# Side-chain changes at the interface of a nanobody and a peptidase A2 domain

The starting design was a 121-residue nanobody (VHH), modelled against a peptidase A2 domain-containing protein from Leptolyngbyaceae. Binding was judged throughout from predicted structures, and nothing was measured.

Target sequence: MSSKSIYRLQRYGTLFILRAVVMGETEDSRVLRLLVDTGSSFTVLSATILREIGCQADLSTRKISIMAAGGMIQAPTLQVPSFHCLGQQVENFRAIALDLPFNPLVNGLLGVDFLDRCGAVIDIKKSEIRVQPE

Starting design, numbered sequentially rather than by an antibody scheme: QVQLQESGGGLVQAGGSLRLSCAASGRTFGIHTMGWYRQAPGKERELVATIDLAGYTKYADSVRGRFTIARDNAKNTVYLQMNSLNPEDTAVYYCNALRKLLTSGRTYDYWGQGTQVTVSS

Folding the sequences together gives this model.
């Protein structure tokens, strides 16, 4: 009975937003507002915010190709020391570090990479996510 | 190591209010879900309320609407505001810090020593 966790999503029109926390090496942390995005294979976090907590790309940083509005682009991936979302914490979480030019209320996208790992069930009608820890 | 110290318990009349505080040591507070549990005589310890780093809360059905959990990350302190108390709320209340690591599946939790709340009729 205690295995279920239900998280209310903030609804903004047709968008679903939740809060997550990212922490850098020095206890610097930021609360992020993430769009729940089942259309994204990868979690994307604001490059600006990651830099503010000491996580930034350099010449050796791994990059991947992603489809953006203007075509394929190369985007860096960074390991974030700690990422907390939906009651779960992931150390050394790898995410795409990219600033997306859209709704100023969000600092990134929560992608299928994370949603799948926590066994998330999205209830659109109730505006909630239910997770089952594995 | 995480150290948690509860305060604010005591004797209160039914219908009254109490506010519990739990101070956490060091850096531990910033990476844990904080919670309150209680154990009445002859019963198992049960969840009362939790609050995670992002501010999401959960409440036991028996306290929903009467109790409010809040955290102050700057002071490394979590609070439980208890209103409309009744004798069934009599218990030792424990502060808890919980960290679940999704990658390894490991769970780490830490407990305070507890503070007694007694609600007289």
């Amino acid at each position: 009975m205690s295995s279920k966790s239900i998280y209310r999503l903030q609804r903004y029109g047709t968008l679903f937003i939740l809060r997550a926390v990212v922490m850098g090496e020095t206890e610097d942390s930021r609360v992020l507002r993430l769009l729940v995005d089942t259309g994204s294979s990868f979690t994307v976090l604001s490059a600006t915010i990651l830099r503010e907590i000491g996580c930034q790309a350099d010449l050796s940083t791994r990059k991947i190709s992603i489809m953006a509005a203007g075509g394929m682009i190369q985007a860096p991936t960074l390991q974030v020391p700690s990422f907390h979302c939906l009651g779960q914490q992931v150390e050394n979480f790898r995410a795409i570090a990219l600033d997306l030019p859209f709704n100023p209320l969000v600092n990134g996208l929560l992608g299928v990479d994370f949603l799948d790992r926590c066994g998330a069930v999205i209830d659109i009608k109730k505006s909630e996510i239910r997770v089952q820890p594995e | 190591q995480v150290q948690l110290q509860e305060s604010g318990g005591g004797l209160v009349q039914a219908g009254g209010s109490l506010r519990l505080s739990c101070a956490a040591s060091g850096r531990t507070f910033g990476i844990h879900t904080m919670g309150w549990y209680r154990q009445a005589p002859g019963k198992e310890r049960e969840l009362v309320a939790t609050i995670d780093l992002a501010g999401y809360t959960k409440y036991a059905d028996s306290v929903r609407g009467r109790f409010t959990i809040a955290r102050d990350n700057a002071k490394n302190t979590v609070y439980l505001q208890m209103n409309s108390l009744n004798p069934e709320d009599t218990a030792v209340y424990y502060c808890n810090a919980l960290r679940k690591l999704l990658t390894s599946g490991r769970t780490y939790d830490y407990w305070g020593q507890g503070t007694q709340v007694t609600v007289s009729s």

The binder's CDR3 ran alongside the target strand spanning Gln88 to Glu91 and reached helical Phe114 and Arg117. CDR2 covered target Tyr7, Arg19, Val21 and His84, while CDR1 met Met23 and Glu27. Every change below was made to the binder.

## 1. Leu53→Trp

Leu53, in CDR2, rested against target Val21 and His84. Grafting in tryptophan greatly loosened the predicted grip. No reliable pose emerged, possibly because the indole was too bulky for this site.

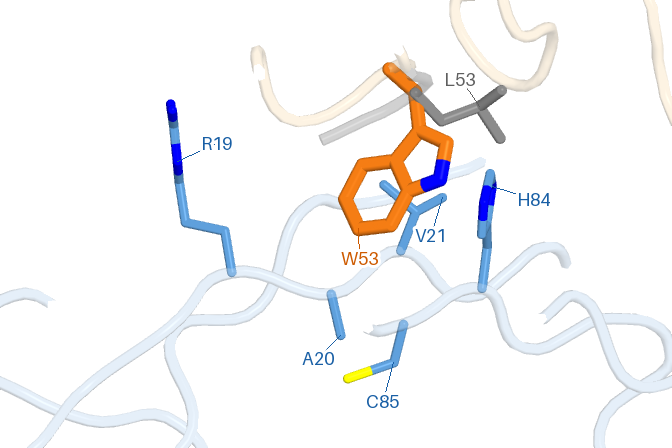
Leu53→Trp near target Val21 and His84, with the old side chain gray, the new one orange and target residues blue. Dashes in these pictures mark polar contacts in a single prediction; some don't hold up in repeat predictions, and the text doesn't count them.

## 2. Lys100→Arg

Lys100, in CDR3, hydrogen-bonded backbone to backbone with target Gln89. Predicted binding with arginine was about the same. The bond, which needs no particular side chain, survived, and added contact with target Gln88 brought no evident benefit. Lysine was retained.

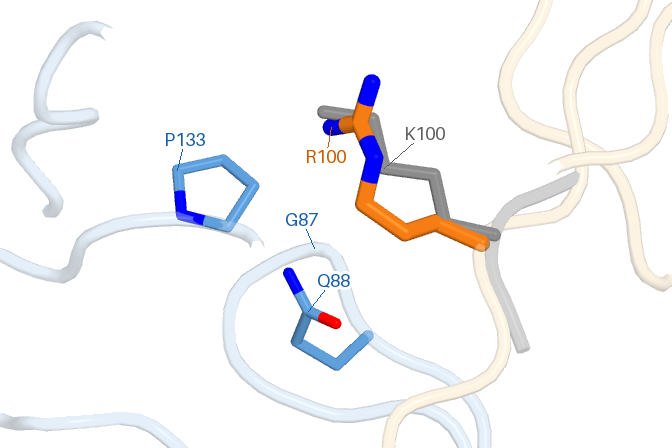
Lys100→Arg beside target Gly87 and Gln88.

## 3. Leu102→Pro

Leu102, in CDR3, nestled among target Gln88, Val90, Phe114 and Arg117 and paired with the backbone of Gln89. For the proline candidate, predicted affinity fell. Proline only grazed Gln89, and binder Arg99 lost its salt bridge to target Glu91. Lacking an amide hydrogen, proline probably disrupted the strand pairing.

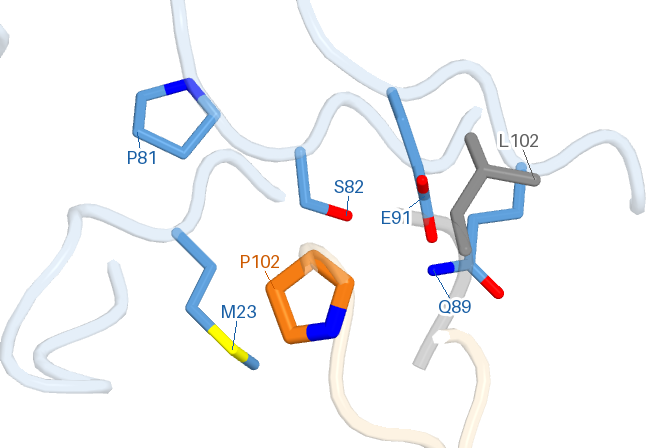
Leu102→Pro near target Gln89 and Glu91, with the old binder laid onto the new pose.

## 4. Leu101→Ser

Leu101, in CDR3, lay against target Gln89 and Glu91. With serine, modelled binding improved, making this the best design so far. Serine itself hardly met Gln89, but binder Thr103 gained contact with Glu91 and a hydrogen bond to its backbone, and binder Ile31 reached target His84. A small polar residue may have let the loop settle against this polar surface.

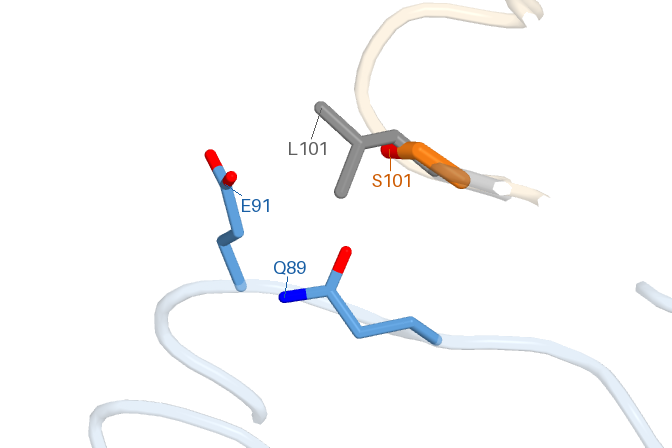
Leu101→Ser beside target Gln89 and Glu91.

## 5. Ser101→Ala

The new Ser101, only brushing target Gln89, was changed to alanine. Predicted binding worsened sharply. Alanine skimmed Gln89 and Glu91, while binder Thr103 lost its bond to Glu91 and Leu102 its contact with target Arg117. Small size was apparently insufficient, although serine's own contacts did not explain why the hydroxyl mattered.

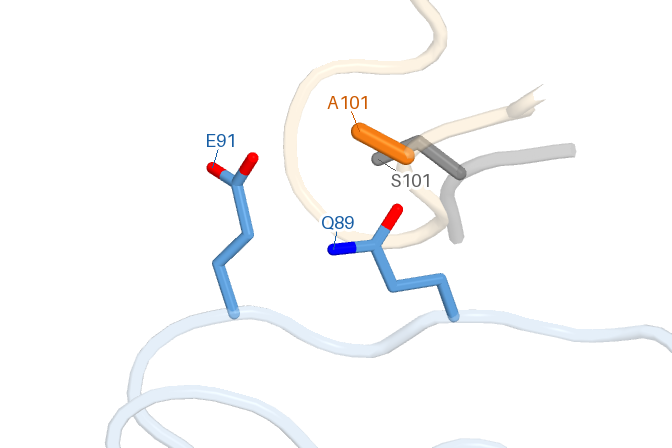
Ser101→Ala beside target Gln89 and Glu91.

## 6. Leu102→Ile

Leu102 now reached target Cys118 as well as Gln88, Val90, Phe114 and Arg117. Isoleucine counted as a loss for predicted binding. It kept Gln88, Val90 and the Gln89 backbone bond, but exchanged the helical residues for target Glu134. Branching closer to the backbone probably limited its reach into the hydrophobic pocket.

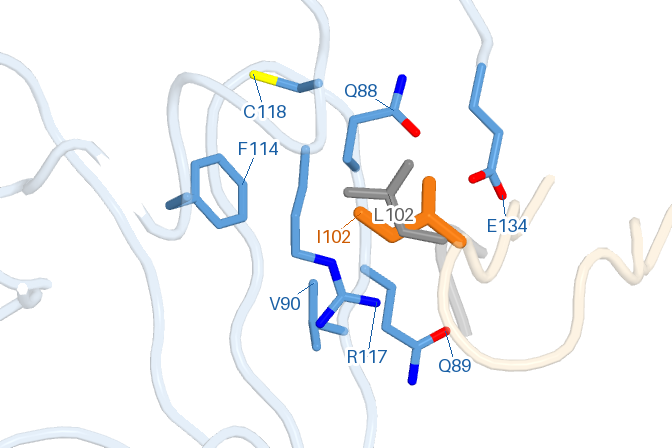
Leu102→Ile among target Val90, Phe114, Arg117, Cys118 and Glu134.

## 7. His32→Ser

His32, in CDR1, had no lasting contact with the target. Introducing serine tightened the predicted grip, and the change was carried forward. Ser32 hydrogen-bonded to target His84, and binder Phe29 settled against Met23, Pro81 and Ser82, while binder Ile31 drew away from Met23 and His84. The shorter polar side chain seemed to let CDR1 reseat itself.

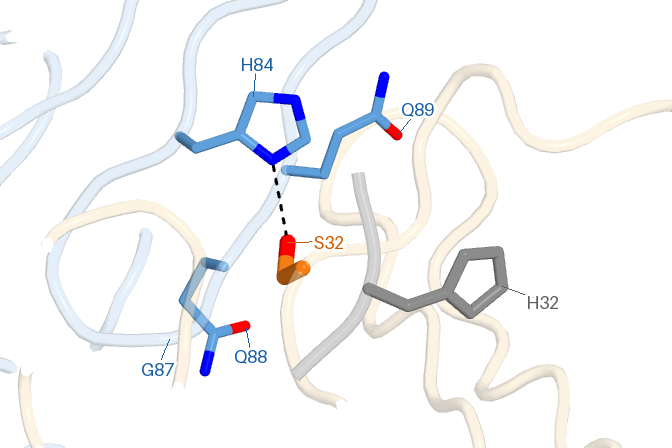
His32→Ser near target His84 and Gln89.

## 8. Gly30→Asn

Gly30, in CDR1, lightly touched target Ser82, His84 and Gln89. After the change to asparagine, predicted binding was reduced. Asn30 hydrogen-bonded to Gln89 and Glu91, but the bonds from binder Ser32 to His84 and from Leu102 to target Arg117 disappeared. The added side chain may have displaced more valuable interactions.

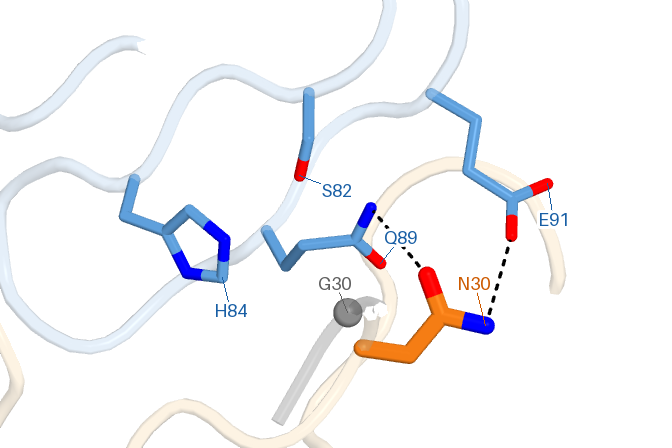
Gly30→Asn among target Ser82, His84, Gln89 and Glu91.

## 9. Leu53→Trp and Gly55→Glu

In CDR2, Leu53 still covered target Val21 and His84, and Gly55 grazed Arg19. With tryptophan and glutamate in their places, predicted affinity fell steeply. The complex could not be modelled with confidence. Tryptophan alone had done the same earlier, so the effect of glutamate remained unknown.

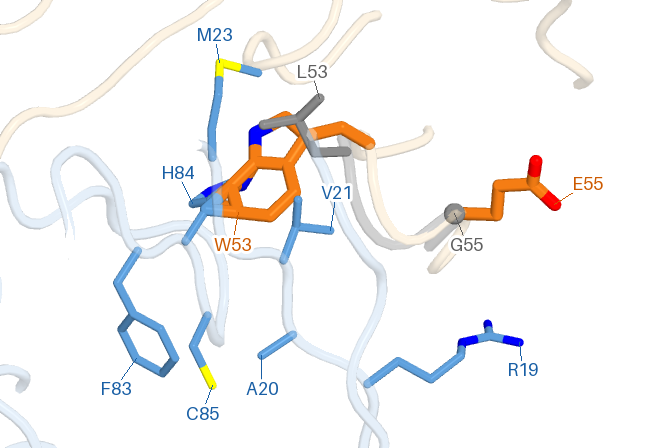
Leu53→Trp and Gly55→Glu near target Arg19, Val21 and His84.

## 10. Leu102→Phe and Thr103→Arg

Leu102 occupied the pocket by target Phe114, and Thr103 bonded to the backbone of Glu91. Phenylalanine and arginine together were expected to compromise binding severely. Phe102 lay outside the pocket against Glu91, Arg103 found no stable partner, and the Gln89 backbone pairing at position 102 was gone. Either larger residue could have dislodged the loop.

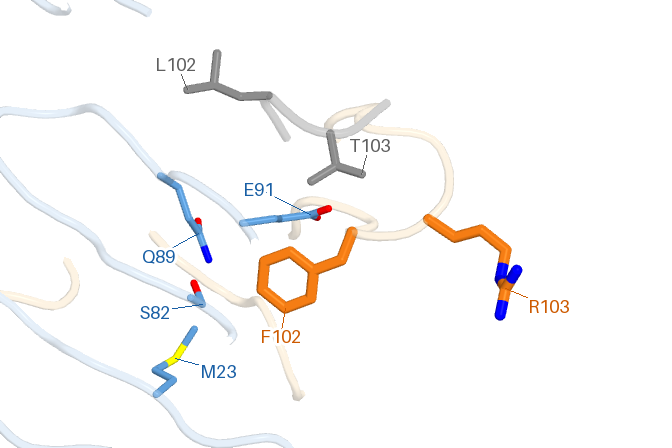
Leu102→Phe and Thr103→Arg near target Gln89 and Glu91, with the old binder laid onto the new pose.

## 11. Ile31→Val and Thr103→Tyr

Ile31 made only glancing contact with target His84, whereas Thr103 held Glu91. Predicted binding with valine and tyrosine was far worse. Val31 kept no regular contact, and Tyr103 leaned on target Val90 and Arg117 without the Glu91 bond. The ring was a plausible cause, but the changes were not separated.

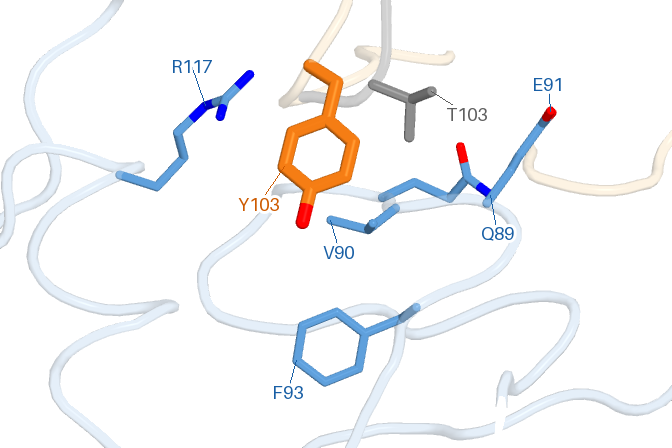
Thr103→Tyr near target Val90, Glu91 and Arg117.

## 12. Lys58→Asn and Thr103→Asn

Lys58, in CDR2, lay against target Ser3 and Lys4, and Thr103 against Glu91. Asparagine at both positions was a predicted gain and gave the best design so far. Asn103 preserved the Glu91 backbone bond and added Val90. Asn58 withdrew from the target, while binder Tyr56 and Thr57 engaged Lys4. Relief of lysine–lysine repulsion and a closer fit at 103 were both plausible, and neither could be credited alone.

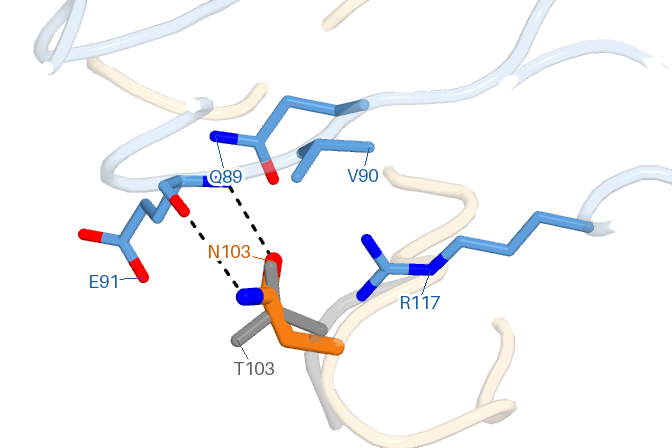
Thr103→Asn beside target Val90 and Glu91.

## 13. Asn103→His

Asn103 contacted target Val90 and bonded to the Glu91 backbone. Substituting histidine greatly weakened the predicted grip. It scarcely reached Glu91, and binder Arg99 and Lys100 lost their bonds to target Gln89. As with arginine and tyrosine, the side chain may have been too large to sit against the strand.

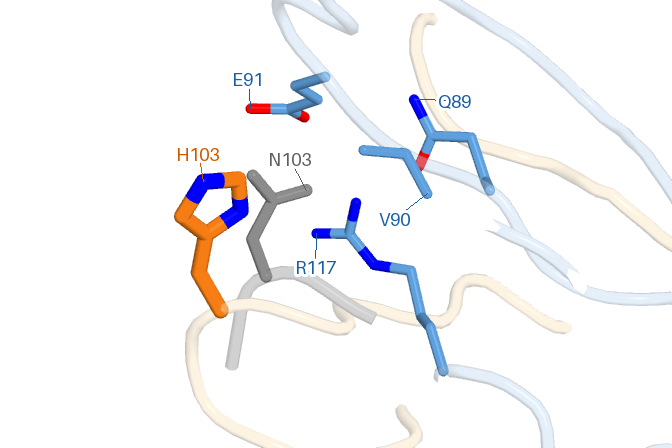
Asn103→His near target Gln89, Val90 and Glu91.

## 14. Leu102→Asn

Leu102 filled the site lined by target Val90, Phe114, Arg117 and Cys118. Modelled binding after the change to asparagine was much reduced. Of this position's contacts, only the backbone pairing with target Gln89 remained. Although similar in size to leucine, the polar amide was presumably ill suited to a hydrophobic pocket.

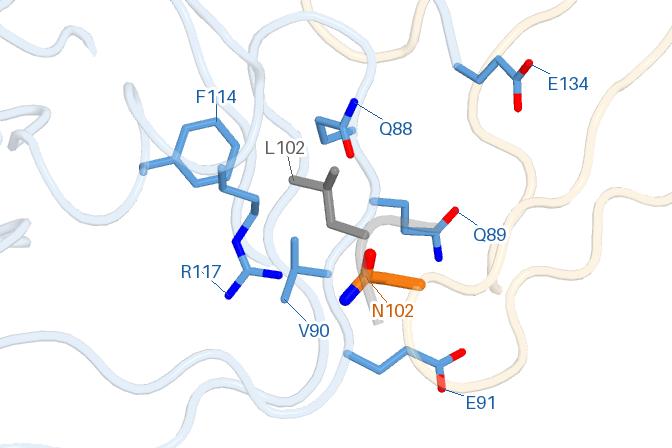
Leu102→Asn near target Gln89, Val90, Phe114 and Arg117.

## 15. Tyr56→Leu

Tyr56, in CDR2, spanned target Lys4, Tyr7 and Arg19 and hydrogen-bonded to the Arg19 backbone. For the leucine candidate, predicted affinity dropped. Leucine merely brushed Arg19, and binder Thr57 lost its bond to Lys4. Both the broad ring and its hydroxyl probably contributed here.

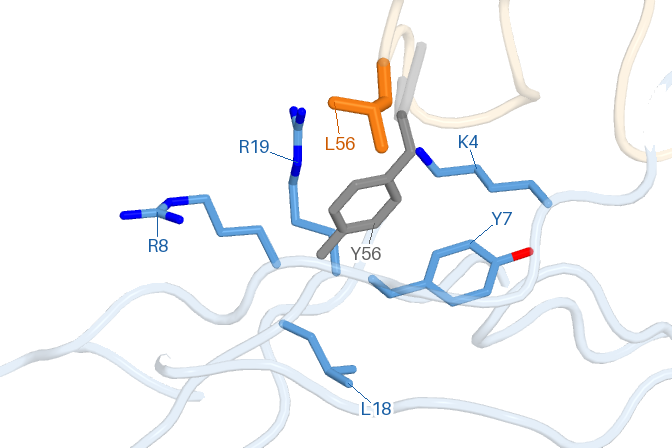
Tyr56→Leu near target Lys4, Tyr7 and Arg19.

## 16. Ser32→Ala

Ser32 hydrogen-bonded to target His84. Changing it to alanine was expected to impair binding. Alanine made only faint contact with His84, suggesting that serine's advantage over histidine came at least partly from a well-placed hydroxyl.

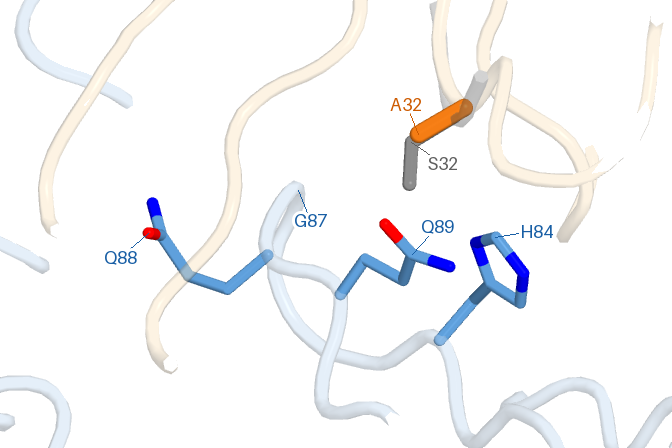
Ser32→Ala beside target His84.

## The final design and what the target favors

The best design overall was candidate 12, carrying His32→Ser, Lys58→Asn, Leu101→Ser and Thr103→Asn. It was predicted to bind far better than the starting design, through a confidently modelled interface.

Final sequence: QVQLQESGGGLVQAGGSLRLSCAASGRTFGISTMGWYRQAPGKERELVATIDLAGYTNYADSVRGRFTIARDNAKNTVYLQMNSLNPEDTAVYYCNALRKSLNSGRTYDYWGQGTQVTVSS

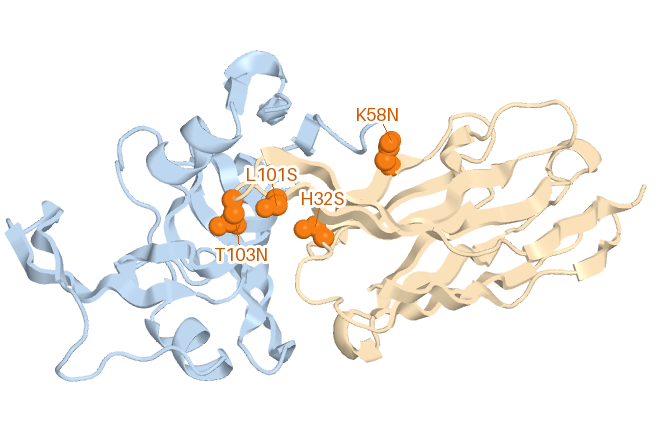
The final complex, with the target pale blue, the binder pale orange and side chains that differ from the start as orange spheres.

The predictions favored a CDR3 paired with the target's Gln88–Glu91 strand through the backbones of binder Lys100 and Leu102, with Arg99 bridging to Glu91. Leucine at 102, reaching target Val90, Phe114 and Cys118, outperformed every replacement. Its neighbors did best as compact polar residues: serine at 101, and asparagine or threonine at 103. Position 100 accepted lysine or arginine.

In CDR1, the models preferred serine at 32 to bond with target His84 and glycine at 30, with Phe29 resting by target Met23. In CDR2, they favored leucine at 53 over target Val21 and tyrosine at 56 against Arg19, and perhaps an uncharged residue at 58 near target Lys4.

The changes to avoid, on these predictions, were bulky side chains at 53 or 103, proline or a polar residue at 102, removal of the hydroxyl at 32 or 101, and new hydrogen bonds made at the expense of established ones.